# Nanobody design against a DNA-binding helix-turn-helix protein

Target sequence: MNNRIEEYGKPLGLSQHRLGKKIGISRVSINKIETGKTVPSLKIANDIANVLSVYIYQIFDLDGTGSYECQNCQCSR

Starting nanobody, numbered sequentially along the chain: QVQLQESGGGLVQPGGSLRLSCAASGRTDGILNMSWFRQAPGKEREFVAVAAVRNGNKFYADSVQGRFTVSRDDAKNTVYLQMNSLKPEDTAVYYCAISKLGYRNRLEIYWGQGTQVTVSS

Here is the predicted structure of the unmutated complex.
């Protein structure tokens, strides 16, 4: 699953290690998610989004289109 | 698009305090976080502190944890850095930065010009 974890984490000073500590998983697990080698559980994906202070669709390519846009009008602000 | 104005830098003795301010103006819709970085002579720019807008998360570099406090005034689009117990190794140019949503939710990063902080006897 394509994602923008590094893009959103870098301005927050969050290395893979620091992000992993915040959500309770290893740096190796973060690296596998970030490089698309694993798809995170819904819980882990939500925890990542909350630490990065953005919505999950902004980080993860949930629909496979590469848009990172909400498919639901309610997400628009 | 976005203009950043830092202020509050100066010369201070070890153990002293300074408060940095950074006001954002222009196209300020969609700001995600407001942060501080610093660059000492001969070193790479490093992260110092950040305040996230949506949920109020704050993160600090290990070297400043417990001594520096970041805060925001939403009404003024302004981020502050309260620096206490300053040490000579805190000497650097301090840069304000913001991350803002751009086209297709890509992050755009905007930087201020920097303000000098010097900690010396």
């Amino acid at each position: 699953m394509n994602n923008r974890i590094e893009e959103y984490g870098k301005p927050l000073g969050l290395s893979q290690h620091r992000l992993g500590k915040k959500i309770g998983i290893s740096r190796v697990s973060i690296n596998k998610i970030e490089t698309g080698k694993t798809v995170p559980s819904l819980k882990i994906a939500n925890d990542i989004a909350n630490v990065l202070s953005v919505y999950i669709y902004q980080i993860f390519d949930l629909d496979g289109t590469g848009s990172y846009e909400c498919q639901n009008c309610q997400c628009s602000r | 698009q976005v203009q950043l104005q830092e202020s509050g830098g100066g010369l201070v003795q070890p153990g002293g305090s300074l408060r940095l301010s950074c006001a954002a103006s222009g196209r300020t819709d969609g700001i995600l976080n407001m942060s501080w970085f610093r660059q000492a002579p001969g070193k790479e720019r490093e992260f110092v502190a950040v305040a996230a807008v949506r949920n109020g998360n704050k993160f600090y570099a290990d070297s400043v944890q417990g001594r520096f406090t970041v805060s925001r005034d939403d009404a003024k689009n302004t981020v502050y850095l309260q620096m206490n117990s300053l040490k000579p190794e805190d000497t650097a140019v301090y840069y304000c930065a913001i991350s803002k949503l751009g086209y297709r939710n890509r992050l755009e990063i905007y930087w201020g010009q920097g303000t000098q902080v010097t900690v010396s006897s």

All structures and outcomes here are computed predictions, with no measured affinities behind them.

## Step 1: N33->M + R104->D

With N33->M + R104->D in place, predicted binding falls. In CDR1, M33 reaches beyond target L12 to Y8 and P11, but binder L32 and L101 lose their hold on target Y8, and L32 also leaves V54. Methionine may be displacing its neighbours. In CDR3, D104 only grazes the target, where arginine had hydrogen bonds to R4 and the G66 backbone. The starting nanobody remains the working design.

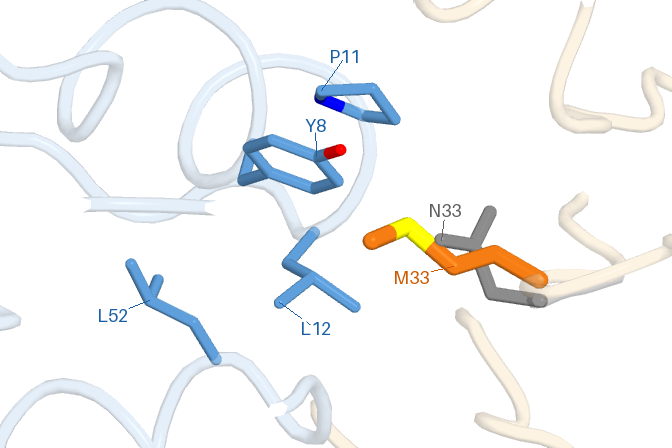
N33->M beside target Y8, P11, L12 and L52, with the old side chain gray, the new one orange and target residues blue. Here and below, any dashes link polar atoms that lie close in one sampled model; some don't hold up in repeat predictions, and the text doesn't count them.

## Step 2: L32->S + N33->G + R106->S

Given L32->S + N33->G + R106->S, the model expects greatly diminished binding and cannot place the nanobody reliably. The mutations remove side chains that rested on target Y8, V54 and L12, along with binder R106's salt bridge to target E7. Shortening them together probably leaves too little to anchor the loops.

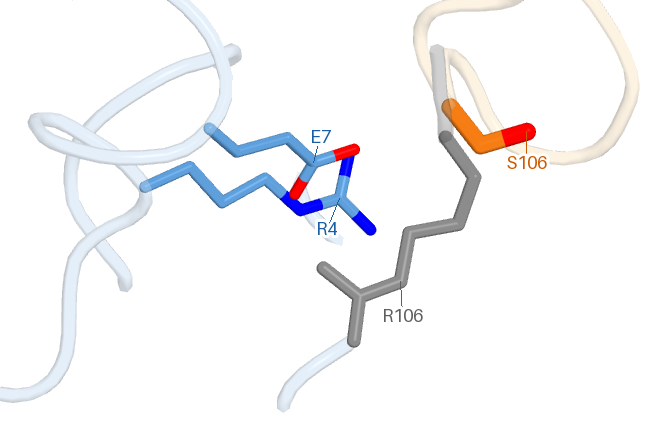
R106->S with target R4 and E7.

## Step 3: N33->D + V50->Y

After N33->D + V50->Y, predicted affinity is much lower, and no dependable complex emerges. Binder N33 and CDR2 residue V50 both lie against target L12. Aspartate would bring a charge to this nonpolar spot and tyrosine considerable bulk, and either could be the difficulty.

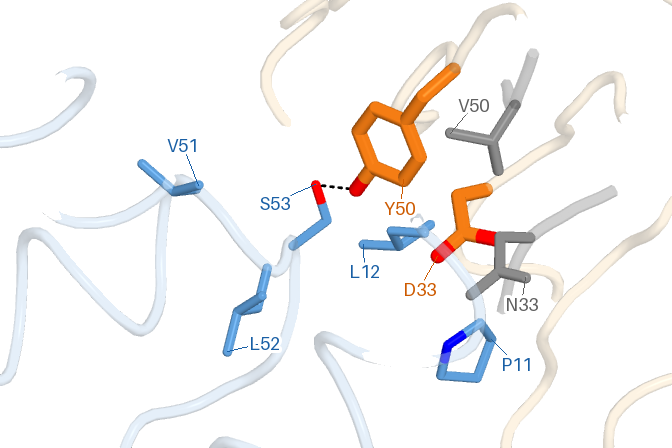
V50->Y + N33->D with target P11, L12, V51, L52 and S53.

## Step 4: N57->D + S99->T + R104->T

The predicted affinity conferred by N57->D + S99->T + R104->T trails that of the working design by far, and the binding mode is unresolved. In CDR2, N57 hydrogen-bonds to target S53 and the backbone of N50 and V51. Aspartate lacks the amide donor, so it may be a poor partner for that backbone. The binder also loses R104's reach to target G66 and gains a branch at position 99, near target P11.

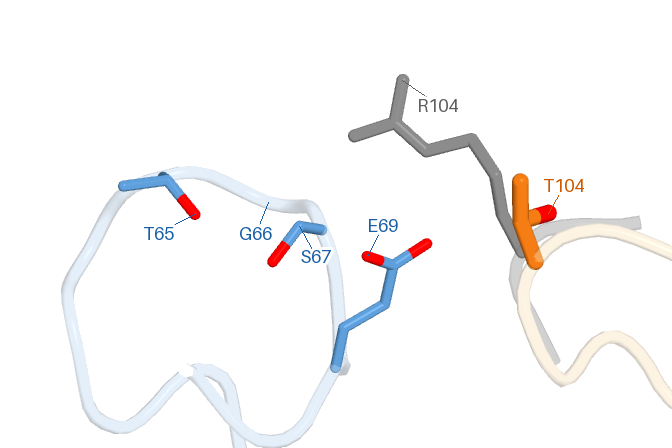
R104->T with target T65, G66, S67 and E69.

## Step 5: V50->Y + R54->H

The V50->Y + R54->H variant is predicted to bind much less strongly than the working design, with no trustworthy placement. Binder R54 in CDR2 lies along target S53, V54 and Y55 and hydrogen-bonds to the backbone there, which the shorter histidine may be unable to do. Tyrosine at binder position 50 recurs from step 3, making crowding at target L12 another plausible cause.

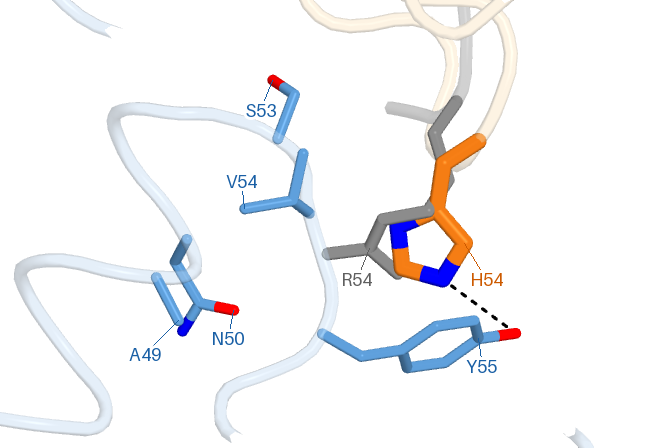
R54->H with target A49, N50, S53, V54 and Y55.

## Step 6: L32->Y + I109->T

Following L32->Y + I109->T, modelled affinity increases over the working design. Binder Y32 keeps leucine's contacts with target Y8 and V54, adds L12, and hydrogen-bonds to the backbone of Y8 and L52. Tyrosine seems suited to a nonpolar patch with backbone groups available for bonding. In CDR3, position 109 goes from brushing target P11 to no lasting contact.

Elsewhere, binder N55 gains a backbone hydrogen bond to target S53, while binder N57 loses its bond to S53 and N105 its bond to target R4. Y32 is the likelier source of the gain, though it is not tested alone. Both mutations enter the working design.

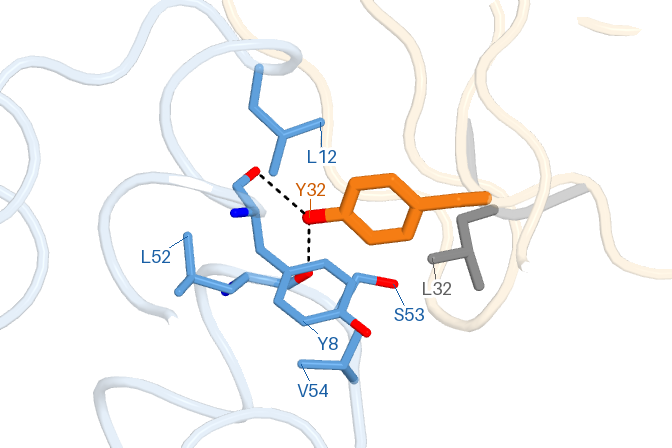
L32->Y with target Y8, L12, L52, S53 and V54.

## Step 7: G30->N + N33->A + S99->A

With G30->N + N33->A + S99->A in place, predicted binding rises. Binder A99 sits against target P11, which serine only skimmed, and binder Y32 and L107 pick up contact with the same proline. A33 touches target L12 more lightly than asparagine did, and CDR1 position 30 stays clear of the target. Small nonpolar side chains may let the loops close around P11. All three mutations are carried forward.

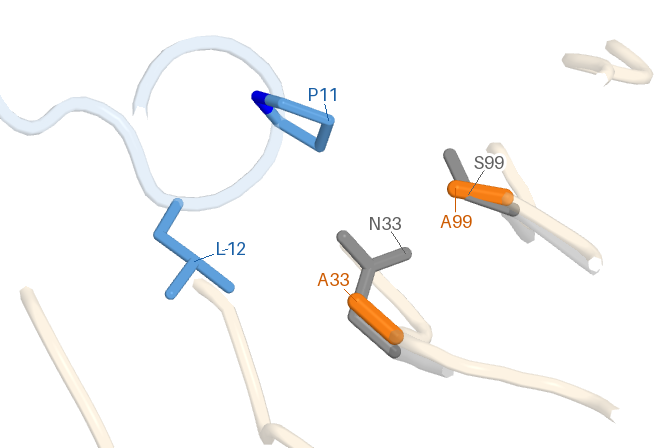
N33->A + S99->A with target P11 and L12.

## Step 8: Y32->N + S35->R

Given Y32->N + S35->R, the model expects sharply diminished binding. Binder N32 only skims target Y8, S53 and V54, losing the ring's broad contact and the backbone hydrogen bonds. In CDR1, R35 meets target P11 more fully than serine did, but binder A99 comes away from it. A polar group alone apparently cannot replace tyrosine, although the long, charged R35 may share the blame.

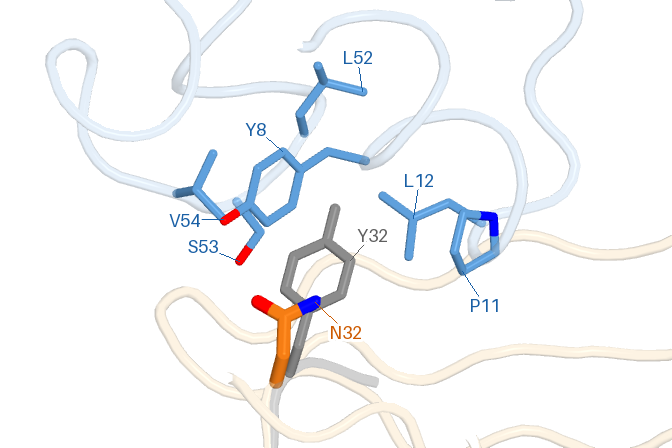
Y32->N with target Y8, P11, L12, L52, S53 and V54.

## Step 9: F59->Y + L101->T

After F59->Y + L101->T, predicted affinity is higher. In CDR2, Y59 still lies against target L12, L14 and K22, and trades nonpolar contact with V51 for a hydrogen bond to its backbone. In CDR3, T101 touches target Y8 as leucine did, while binder Y32 gains contact with target L52. Either the new hydroxyl at 59 or the smaller residue at 101 could help. Both join the working design.

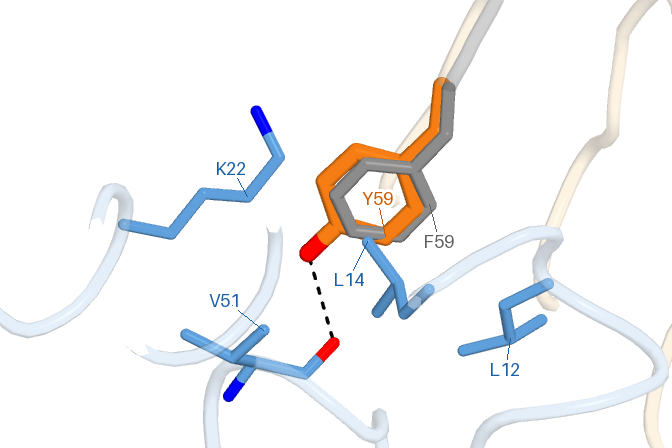
F59->Y with target L12, L14, K22 and V51.

## Step 10: Y32->I + V50->L + R106->N

The predicted affinity conferred by Y32->I + V50->L + R106->N falls far short of the working design's. Binder I32 retains only target Y8, and N106 gives up the salt bridge to target E7. L50 still meets target L12, but binder Y59 leaves L12 and binder N57 loses its bonds to the target backbone, suggesting that CDR2 shifts. New contacts from binder Y59 to target V51 and binder N105 to target Q58 do not appear to compensate.

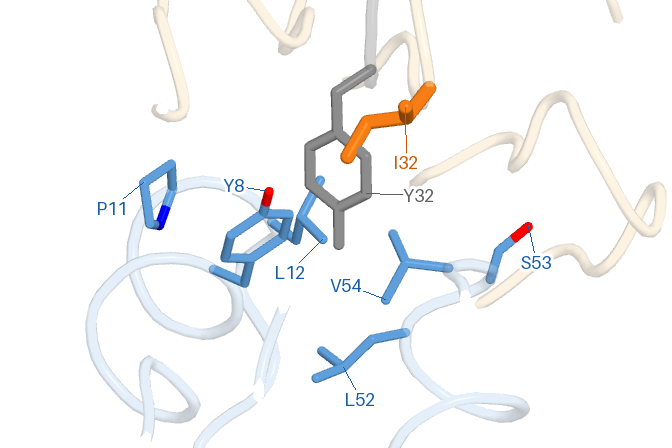
Y32->I with target Y8, P11, L12, L52, S53 and V54.

## Step 11: K58->T + Y59->F

The K58->T + Y59->F variant is predicted to bind about as strongly as the working design. Binder position 58 in CDR2 makes no stable contact either way. F59 keeps target L12, L14 and K22 and exchanges the hydrogen bond to V51 for nonpolar contact. The ring therefore seems to matter more than the hydroxyl, hinting that T101 contributed in step 9. The working design keeps K58 and Y59.

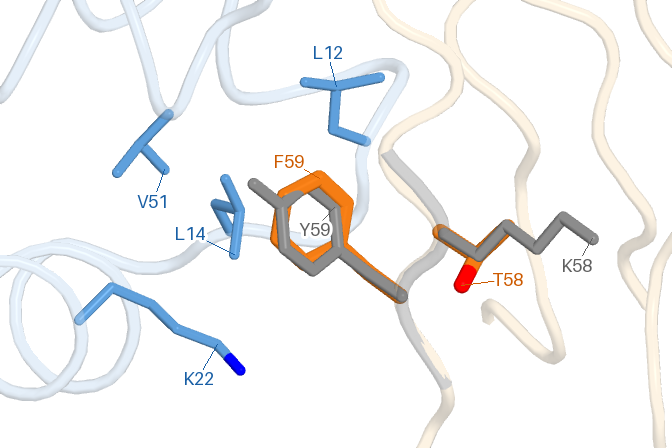
Y59->F + K58->T with target L12, L14, K22 and V51.

## Step 12: Y32->R + R54->L + R106->P

Following Y32->R + R54->L + R106->P, modelled affinity decreases steeply, and the complex cannot be resolved with confidence. Arginine would put a charge on the nonpolar patch around target Y8 and L12. Leucine cannot make binder R54's side-chain hydrogen bonds, and proline removes the salt bridge to target E7 while constraining CDR3. Any of these could explain the result.

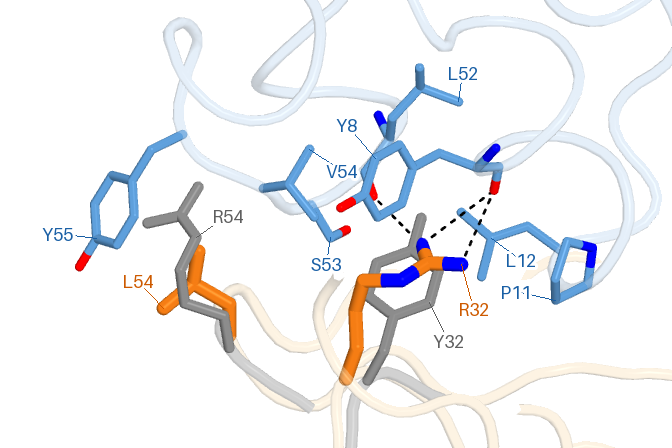
Y32->R + R54->L with target Y8, P11, L12, L52, S53, V54 and Y55.

## Step 13: A99->E + L107->V

With A99->E + L107->V in place, predicted binding falls. In CDR3, V107 keeps its backbone hydrogen bond to target E7 and its contact with E7 and Y8, but no longer reaches P11. Binder E99 still touches P11, while binder Y32 loses target P11 and L52. The fit around the proline probably suffers from the shorter valine, the larger charged glutamate, or both.

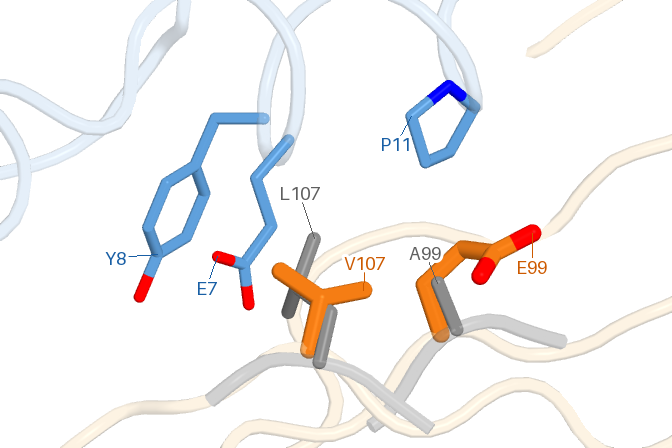
L107->V + A99->E with target E7, Y8 and P11.

## Step 14: R106->E + L107->Y

Given R106->E + L107->Y, the model expects greatly diminished binding. Binder R106 pairs with target E7 but sits near the like-charged R4, and E106 pairs with R4 instead. Y107 hydrogen-bonds to the target's E7 backbone in place of leucine's main-chain bond, and loses target Y8. Binder Y32 leaves target L52, while binder N105 gains target Q58. The new salt bridge evidently does not make up for the rearrangement.

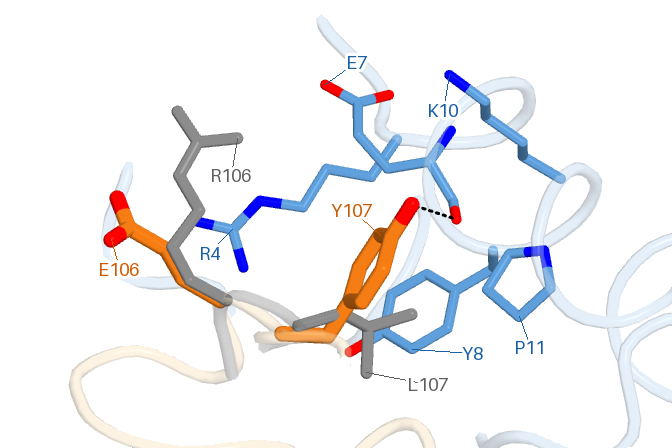
L107->Y + R106->E with target R4, E7, Y8, K10 and P11.

## Step 15: V53->L + A99->L + R104->I

After V53->L + A99->L + R104->I, predicted affinity is lower. Binder I104 matches arginine's contacts in the working design, a backbone hydrogen bond to target R4 and contact with S67. In CDR2, L53 loses a faint touch on target S53. Binder L99 stays on target P11, but Y32 gains target S53 while losing P11, L52 and its bond to the Y8 backbone. As in step 13, a larger residue at 99 may be nudging Y32 aside.

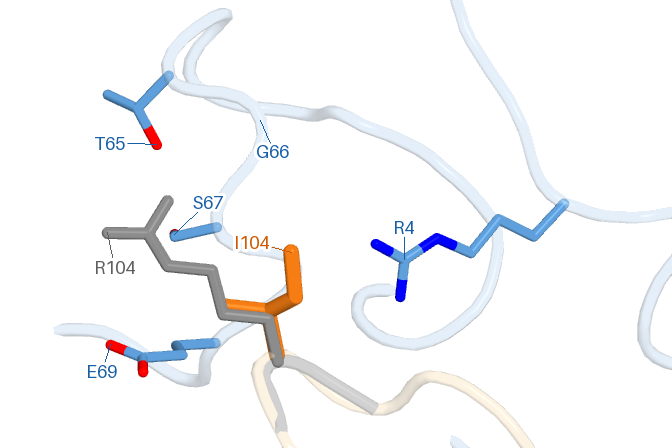
R104->I with target R4, T65, G66, S67 and E69.

## Step 16: Y59->F + N105->Y + R106->K

The predicted affinity conferred by Y59->F + N105->Y + R106->K lies far below that of the working design. F59 behaves as in step 11, so the CDR3 mutations are the likelier causes. Binder Y105 keeps its backbone bonds to target R4 and Y8 and rests against Y68 and E69, but loses asparagine's hydrogen bond to the Y68 backbone. K106 only brushes target R4 and E7, with no salt bridge.

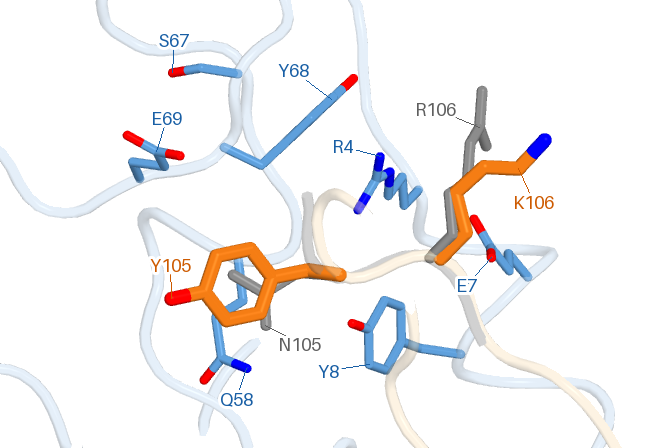
N105->Y + R106->K with target R4, E7, Y8, Q58, S67, Y68 and E69.

## Step 17: T101->M + R106->K

The T101->M + R106->K variant is predicted to bind less strongly than the working design. Binder M101 touches target Y8 as threonine did, so its contacts explain little. K106 again misses the salt bridge to target E7, suggesting that arginine's reach and geometry matter beyond its charge. The milder decline than in step 16 also casts suspicion on Y105 there.

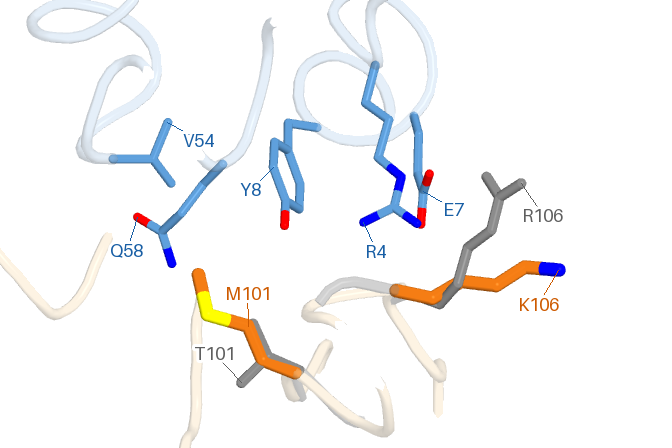
R106->K + T101->M with target R4, E7, Y8, V54 and Q58.

## The final design

The best design is the one from step 9, carrying G30->N + L32->Y + N33->A + F59->Y + S99->A + L101->T + I109->T. It is predicted to bind far better than the starting nanobody, with a confidently modelled interface.

Final sequence: QVQLQESGGGLVQPGGSLRLSCAASGRTDNIYAMSWFRQAPGKEREFVAVAAVRNGNKYYADSVQGRFTVSRDDAKNTVYLQMNSLKPEDTAVYYCAIAKTGYRNRLETYWGQGTQVTVSS

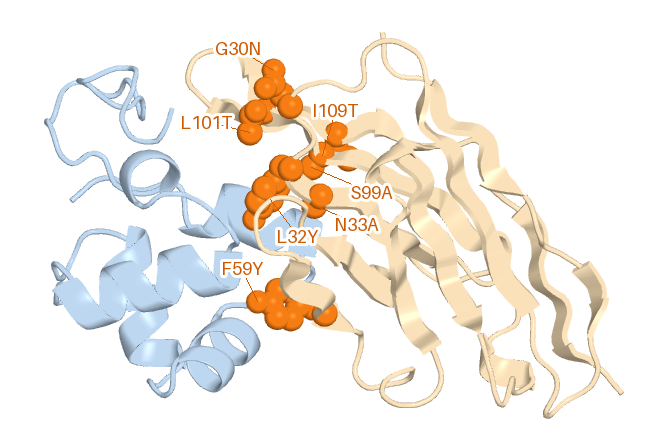
The whole final complex, with the target pale blue, the binder pale orange and side chains that differ from the start as orange spheres.

## What this target wants from a binder

The predictions favor close coverage of the helical patch at target Y8, P11 and L12. The best-supported choice is tyrosine at binder position 32, which covers this patch, reaches target L52 and V54, and bonds to the backbone. Around it, they favor alanine at binder positions 33 and 99, valine at 50, threonine at 101 and leucine at 107. Position 59 appears to accept either tyrosine or phenylalanine. The unchanged framework residues F47 and Y60 add contacts with target L12 and G13, and with R18, respectively.

At the edges, the predictions favor keeping the polar contacts. Binder R54, N55 and N57 hydrogen-bond to the target backbone between N50 and V54. In CDR3, the main chain of residues 104, 105 and 107 bonds to target R4, E7 and Y8, while N105 reaches the target's Y68 backbone and R106 pairs with E7.

The changes to avoid are replacing Y32 or R106, even with lysine at 106, and adding bulk or charge at binder positions 33, 35, 50 and 99. Every step combines mutations, so these preferences are inferences from patterns across variants.